# Notebook: a three-helix minibinder on the TnsA N-terminal domain

The surface covered here has three parts: an N-terminal strand region of the target (L3, Y5, T11, P12), a helical stretch running from Q112 to A123, and nearby loop residues, including S157, L176 and T177. The target is the TnsA endonuclease N-terminal domain-containing protein from Pseudomonas; TnsA proteins cut DNA during Tn7-type transposition.

The binder is a 65-residue minibinder. Its helix 1 lies along the strand region and reaches A123, while its helix 3 covers much of the target's helical stretch. Structures and outcomes alike are computed, resting on a model's view of the interface, and nothing was measured in a laboratory.

Target sequence: MTLLYSRKNDTPVACANVLQAEQCIYLEYRKDVIAYECRPPTLCRGTTVFNADFLVHLKTGSRVYYKVLSPRFREMPDAQQAMNAVETMLLDSGYFFHWIEHAQLPNSIITQNLQYLYHHSLAGSESSAQRVCQLVSDVQPNRTDLKTLIDMDVATSDICYAIFQGHLSVNLNQKLTLSTHIWRQS

Starting binder sequence: MSKEEKIAKELTKIYKKEIKEFDKLSKKEKKERVKLYKEAEPYLSGELLLFVRSFIREENILEKS

Computed backbone of the complex, before any changes:
């Protein structure tokens, strides 16, 4: 069991392992997610049992059960039959749900970038992030990089907060470096 | 609040303090601290492992000029 502090829930969440904690960090990053439950209570109907990975609360007001399928789950015998039984139970119960293919998860580069940004953002603040955003706009509105901000003595925790919360943007598909371009999201 | 929630909140406060103290370290001091974290990493699990990895990654970021 891995305990991860959730900023959106303002409480620690109990994850089954490190991989699930990384998935929670992605939920923390998504702008459309306002809160989530990790490992929600089991749903049962007759002989059908469903253990979702998350119950996600969206900004739309929808609550959606998420299940991350194991790699190559759909290649296994009877996979479609098992999914149909669960889908029937969920539909009949009025629940929204989403199956997540393993390939739909963020790749390792994105995951490692987000894990770094999230943990360091815990020491950042909204007010400090707004100051960082103003610096980006004032100095080099379209050409600022991480080195420039660090050379200006901006705390990395505030930079990470601003990026993680979406005030500043970076290319998450590439490893973060001192040369990483940072721009303000308009 | 449960005992686990109280403990995790206290750990979060400790992590926030360590981040702030780490940010104050010189580049040389950060490298020395991260060397210790790299030596400890194989023996860690759970949230502490994730937290320690975040500092190792920061040092990798800062190492490139």
């Amino acid at each position: 069991m891995t305990l991860l502090y959730s900023r959106k829930n303002d409480t620690p969440v109990a994850c089954a392992n490190v991989l699930q904690a990384e998935q929670c960090i992605y939920l923390e990053y998504r702008k459309d997610v306002i809160a989530y439950e990790c490992r929600p209570p089991t749903l049962c109907r007759g002989t059908t049992v469903f253990n979702a990975d998350f119950l996600v609360h969206l900004k739309t007001g929808s609550r959606v059960y998420y299940k991350v399928l194991s790699p190559r789950f759909r290649e296994m015998p009877d996979a479609q039959q098992a999914m149909n039984a669960v889908e029937t139970m969920l539909l009949d119960s009025g629940y929204f749900f989403h199956w997540i293919e393993h390939a739909q998860l963020p790749n390792s580069i994105i995951t490692q970038n987000l894990q770094y940004l999230y943990h360091h953002s815990l020491a950042g603040s909204e007010s400090s992030a707004q100051r960082v955003c103003q610096l980006v706009s004032d100095v080099q509105p379209n050409r600022t990089d991480l080195k420039t901000l660090i050379d200006m003595d901006v705390a990395t925790s505030d930079i990470c907060y601003a990026i993680f919360q979406g005030h500043l943007s970076v290319n998450l598909n590439q490893k973060l470096t001192l040369s990483t371009h940072i721009w303000r999201q308009s | 609040m449960s005992k686990e929630e109280k403990i995790a909140k206290e750990l979060t406060k400790i992590y926030k303090k360590e981040i702030k103290e780490f940010d104050k370290l010189s580049k040389k001091e950060k490298k020395e601290r991260v060397k210790l974290y790299k030596e400890a990493e194989p023996y860690l699990s759970g949230e502490l492992l994730l937290f320690v990895r975040s500092f190792i990654r920061e040092e990798n970021i800062l190492e490139k000029s």

Each variant below was compared with the running best, which at first was the starting design.

## H119 and the P12 edge

The first mutation was F51I, in the binder's helix 3. F51 lay against the target's H119. Summary for F51I: a predicted setback, plain in size, so the starting design stayed the running best. I51 had only marginal contact with H119, although the binder's E58 gained a hydrogen bond to H120. The smaller, non-aromatic side chain probably filled the space beside the histidine less well.

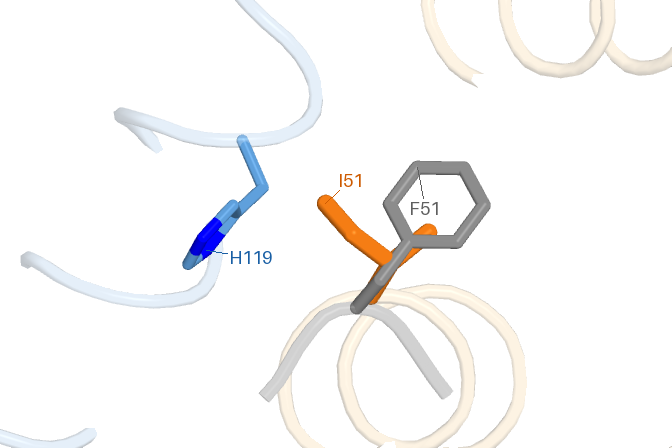
Close-up of F51I near target residue H119, with the old side chain in gray, the new one in orange and the target's residue in blue. The close-ups each come from a single predicted structure, whose polar contacts are dashed; the description keeps to bonds found in a majority of the models.

Next came E5V, near the start of helix 1, where E5 had only slight contact with the target's T11 and P12. Let's talk about E5V. It was predicted to help binding to the target, by a clear margin, and it became the running best. V5 settled against P12. A likely reason is that a nonpolar side chain suits a proline better than a charged one does.

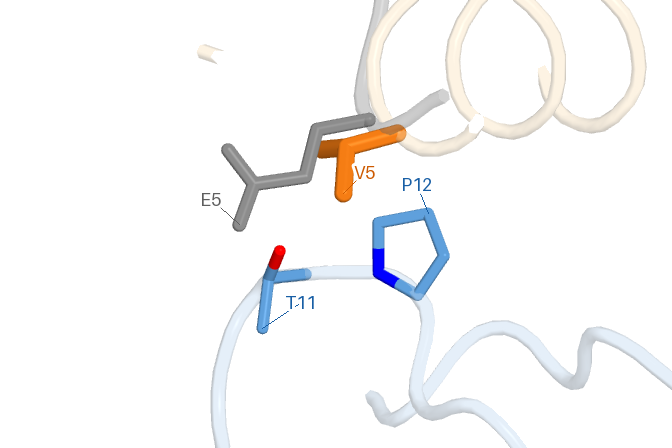
Close-up of E5V with target residues T11 and P12.

## Between the L176 loop and A123

I61M changed a residue late in helix 3. I61 sat against the target's Y116, L176 and T177, and its backbone hydrogen-bonded with that of L178. Scoring I61M suggested much poorer predicted binding to the target, and the running best was kept. M61 held the same three neighbors and added L178 as a packing partner, but the backbone bond was gone. Elsewhere, the binder's F51 met H119 and R57 gained hydrogen bonds to Q112 and N113. The contacts do not readily explain so large a drop.

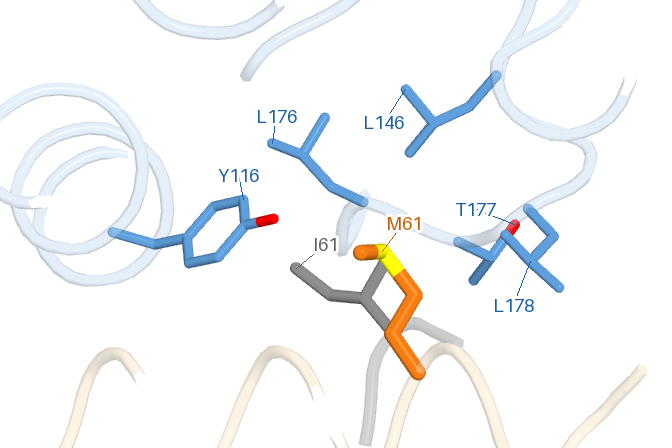
Close-up of I61M with target residues Y116, L146, L176, T177 and L178.

F51L returned to the residue facing H119, a contact that was only light in the running best. For this binder, F51L was predicted to hinder binding, again plainly, and it was not carried forward. L51 had no lasting contact with the target, though the neighboring L50 moved onto H119. As with isoleucine, the lost size and aromaticity may matter.

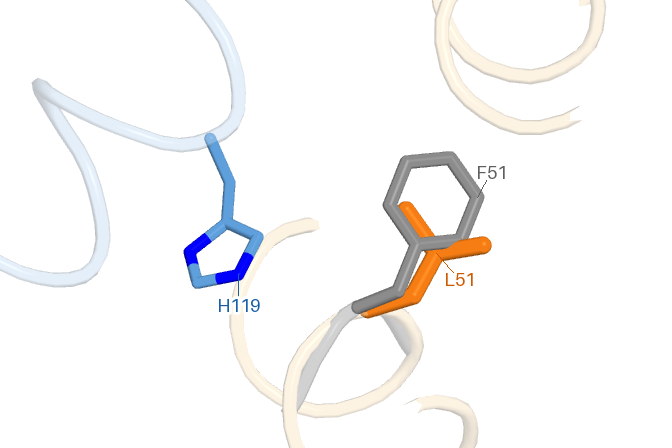
Close-up of F51L with target residue H119.

K20Q fell in helix 1, where K20 rested against the target's A123. Binding was evaluated for K20Q, which was predicted neither to help nor to hurt, so the running best stood. Q20 kept only a faint touch on A123. Glutamine is still fairly long and polar, which may be why the change was tolerated.

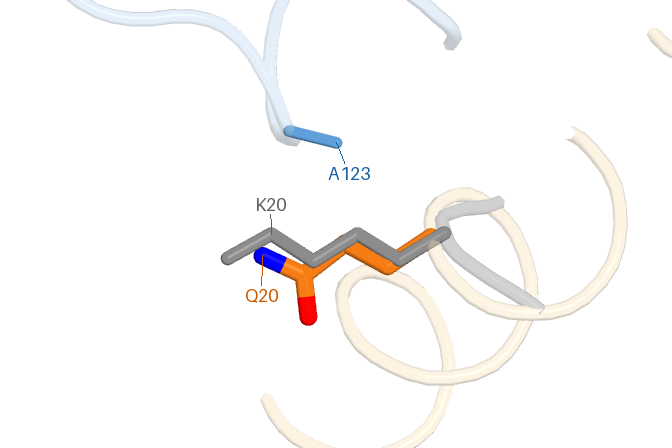
Close-up of K20Q with target residue A123.

S54P was made in helix 3. S54 packed against the target's H119 and hydrogen-bonded to H120 through both its backbone and its side chain. Summary for S54P: a large predicted setback, leaving the running best in place. The model gave no reliable placement for P54, so its new contacts cannot be read. Proline generally disrupts the middle of a helix, a plausible cause here.

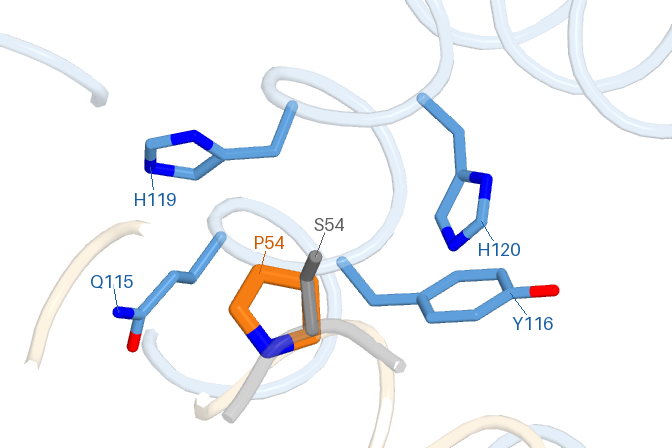
Close-up of S54P with target residues Q115, Y116, H119 and H120.

R57S shortened a helix 3 side chain that lay along the target's Q112 and Y116. Let's talk about R57S. It was predicted to hurt binding to the target badly, and the running best did not change. S57 still met Y116 but not Q112, and the binder's E58 lost its hydrogen bond to T156. A backbone hydrogen bond from L50 to Q115 and contact between F51 and H119 did not make up for this. Serine is probably too short to cover what arginine covered.

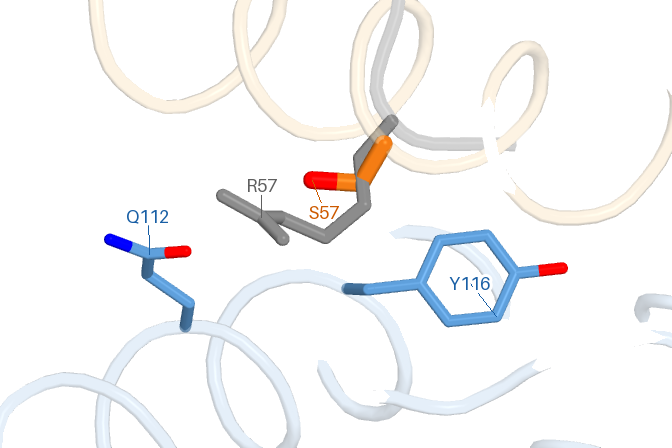
Close-up of R57S with target residues Q112 and Y116.

K20V tested the A123 neighbor again, replacing the lysine that packed there. Scoring K20V suggested far poorer predicted binding to the target, so the running best was retained. V20 only grazed A123, and two of the binder's hydrogen bonds disappeared: D23 to S157 and S54 to H120. Q20 had touched A123 just as lightly, so that contact alone is not the explanation. Valine's short, nonpolar side chain may be the difference.

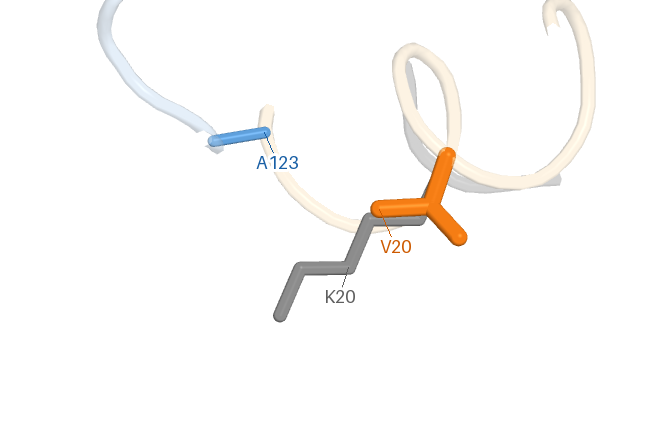
Close-up of K20V with target residue A123.

## The L3 strand and its surroundings

E47R changed a glutamate in helix 3 that packed against the target's L3 and hydrogen-bonded to its backbone. For this binder, E47R was predicted to hinder binding severely, and it was set aside. R47 could not be placed with confidence. The mutation swapped a negative charge for a positive one, which probably cost the hydrogen bond to L3.

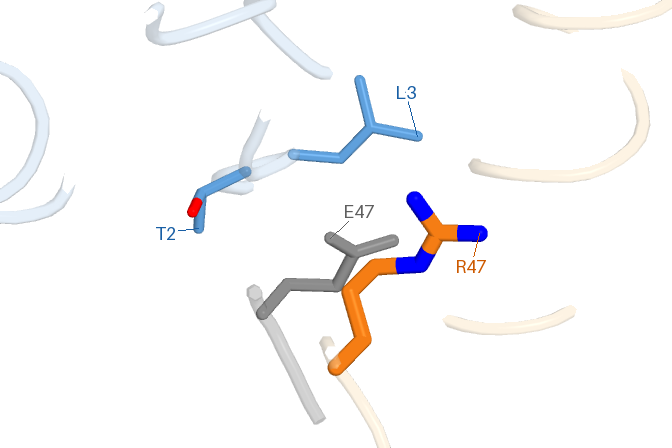
Close-up of E47R with target residues T2 and L3.

K20T again replaced the lysine beside the target's A123. Binding was evaluated for K20T, which was predicted to hurt binding greatly; the running best held. T20 made little contact with A123, while the binder's R57 gained a hydrogen bond to N113. Threonine is polar but short, so side-chain length looks like a better guess than polarity for what this position needs.

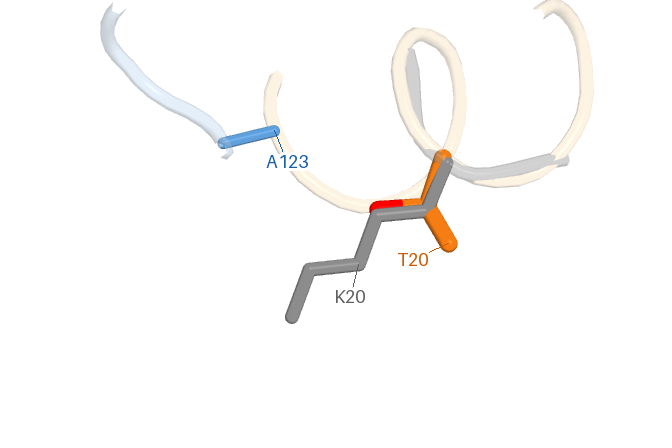
Close-up of K20T with target residue A123.

F51W put a larger aromatic residue where F51 had lightly met H119. Summary for F51W: a predicted setback of plain size, with no change to the running best. W51 found no stable partner on the target. The binder's Y15 moved onto H119, but S54 lost its hydrogen bond to H120. Tryptophan is aromatic, so an aromatic ring alone is not enough; its bulk may fit poorly here.

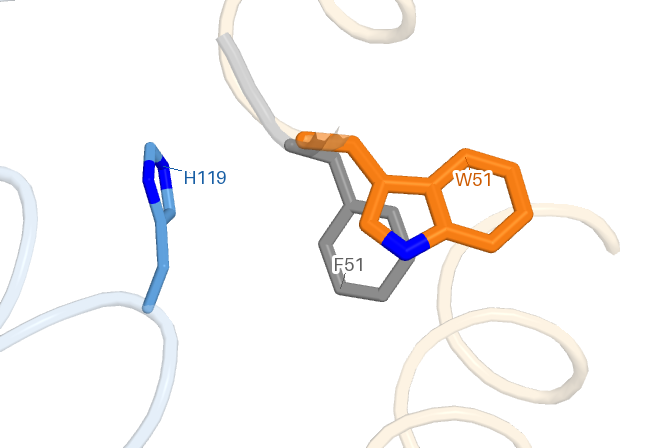
Close-up of F51W with target residue H119.

E47K again altered the glutamate that packed against L3 and hydrogen-bonded to its backbone. Let's talk about E47K. It was predicted to hurt binding to the target severely, and the running best remained. K47, like R47, had no dependable placement. Reversing the charge is again the likely problem.

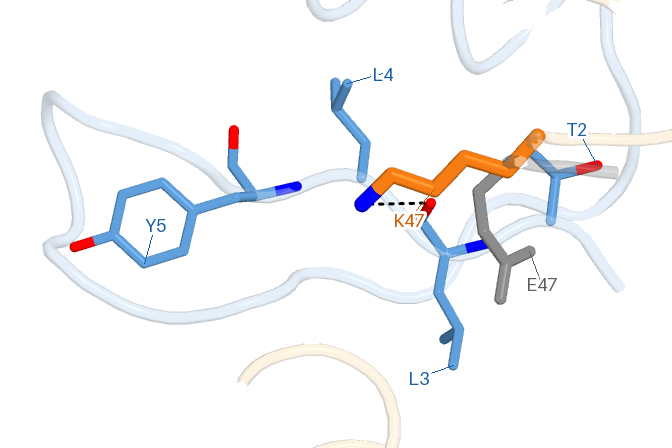
Close-up of E47K with target residues T2, L3, L4 and Y5.

E47Y replaced the same glutamate with an uncharged aromatic residue. Scoring E47Y suggested much poorer predicted binding to the target, so it was not kept. Y47 was well placed, lying against L3, L4 and H119. The binder's D23 and E58 also gained contacts, though E58 lost its hydrogen bond to Y116. Wider packing evidently did not compensate, perhaps because the glutamate's hydrogen bond to the L3 backbone was missing.

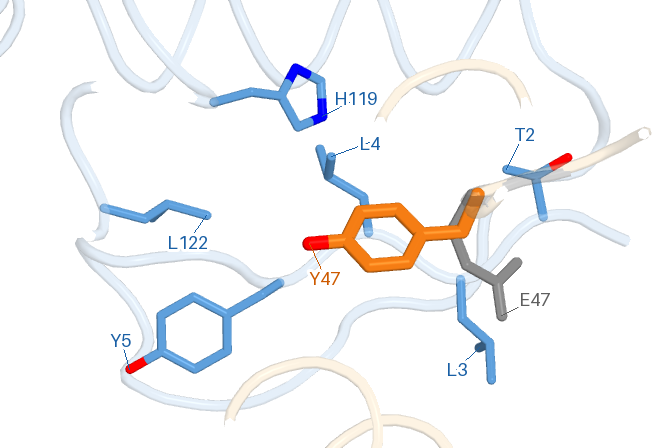
Close-up of E47Y with target residues T2, L3, L4, Y5, H119 and L122.

## The Y116 face and H120

E58F was made in helix 3. E58 hydrogen-bonded to the target's Y116 and T156 and packed against Y116 and H120. For this binder, E58F was predicted to help binding plainly, and it became the running best, now carrying E5V+E58F. F58 spread over Q112, N113, Y116, K175 and L176, and the binder's R57 gained a backbone hydrogen bond to K175. The hydrogen bonds of E58 were lost, as were D23's to S157 and S54's backbone one to H120. The broad contact of a large aromatic side chain probably outweighed them.

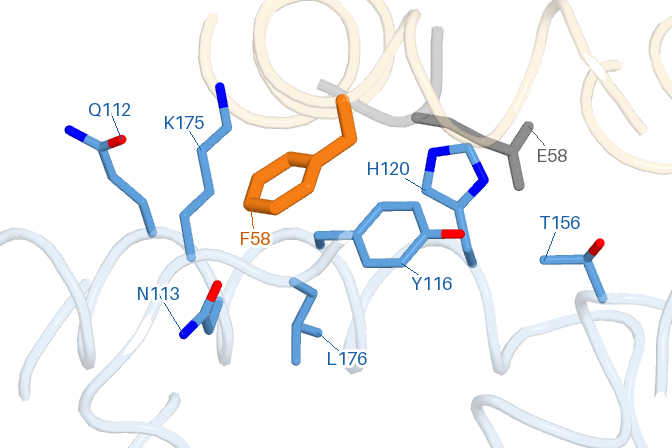
Close-up of E58F with target residues Q112, N113, Y116, H120, T156, K175 and L176.

S54P was then tried again in this new background, where S54 packed against Y116 and hydrogen-bonded to H120. Binding was evaluated for S54P, which was predicted to hurt binding, plainly this time, and the running best was unchanged. P54 did have a clear placement, against Q115, Y116 and H119, and the binder's K64 formed a salt bridge with D153. However, E4, V5 and L62 all lost target contacts. A proline's strain on the helix fits both results.

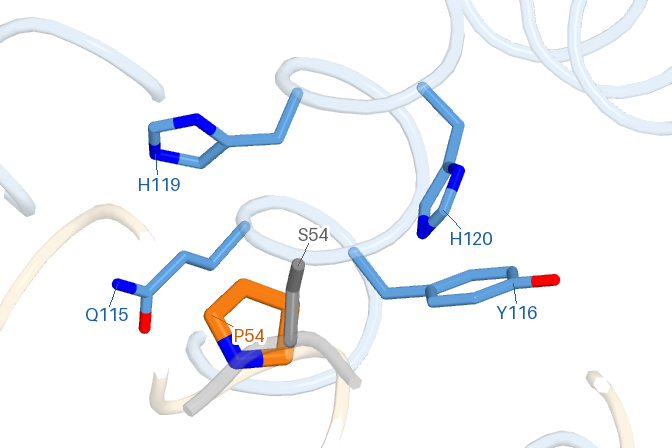
Close-up of S54P in the later background, with target residues Q115, Y116, H119 and H120.

E4P lay near the start of helix 1, where E4 rested on the target's L3. Summary for E4P: a neutral change by prediction, so it was not carried forward. P4 only brushed P12, while the binder's T12 reached L122 and E47 hydrogen-bonded to the backbone of Y5. Proline is usually easier to accommodate near the beginning of a helix, which may be why little changed.

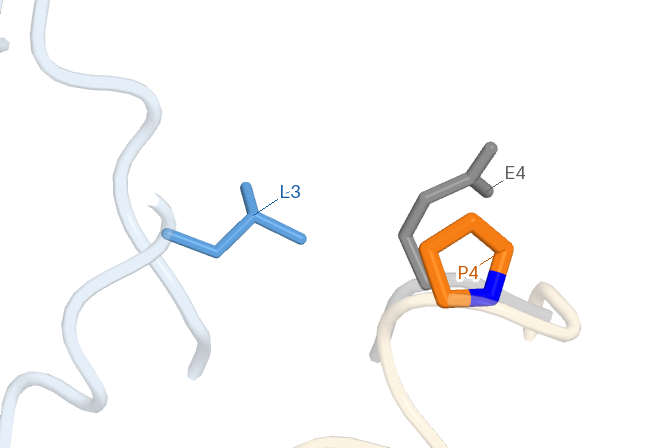
Close-up of E4P with target residue L3.

F55T replaced a helix 3 phenylalanine that packed against the target's H120. Let's talk about F55T. It was predicted to help binding to the target, by a clear margin, and it became the running best. T55 hydrogen-bonded to H120, and the binder's Y15 now met Y5 and H119, with a hydrogen bond to the latter. E4, V5 and K16 each lost a contact. A small polar side chain probably suits the polar histidine well.

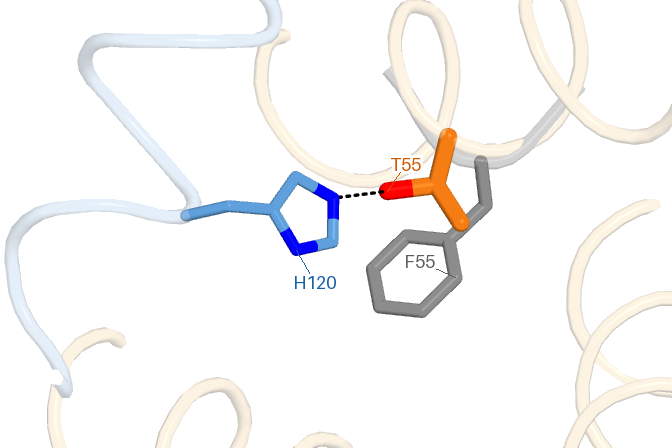
Close-up of F55T with target residue H120.

The overall best was therefore the variant carrying E5V+F55T+E58F, predicted to bind far better than the starting design.

Final binder sequence: MSKEVKIAKELTKIYKKEIKEFDKLSKKEKKERVKLYKEAEPYLSGELLLFVRSTIRFENILEKS

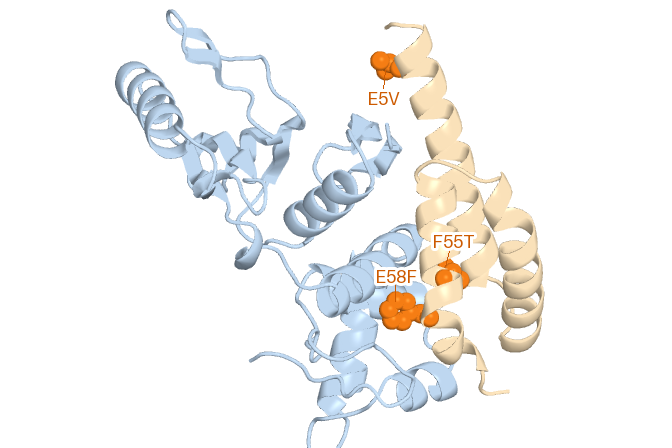
The whole final complex, with the target in pale blue, the binder in pale orange and the side chains that differ from the start shown as orange spheres.

## What this target wants from a binder

The predictions favor a helix 3 that carries most of the interface. At position 58, they favor a large aromatic side chain spread over the target's Y116, Q112 and L176. At 55, a small polar residue that can hydrogen-bond to H120 was preferred to phenylalanine. At 57, a long arginine reaching Q112 was preferred to serine, and at 61 isoleucine was preferred to methionine, for reasons the contacts leave unclear.

Position 47 is best left as glutamate, near the backbone of the target's L3 and Y5: arginine, lysine and tyrosine were all predicted to be much worse. Position 51 favors phenylalanine beside H119, over both smaller aliphatic residues and bulkier tryptophan. Proline at 54 is best avoided, having lost ground in both backgrounds.

On helix 1, position 20 appears to need a long side chain near A123; glutamine was tolerated, but valine and threonine were not. Valine at 5 was favored when introduced, though its contact with P12 was absent from the final model, so the reason for its benefit is less certain. Position 4 seems permissive, at least toward proline.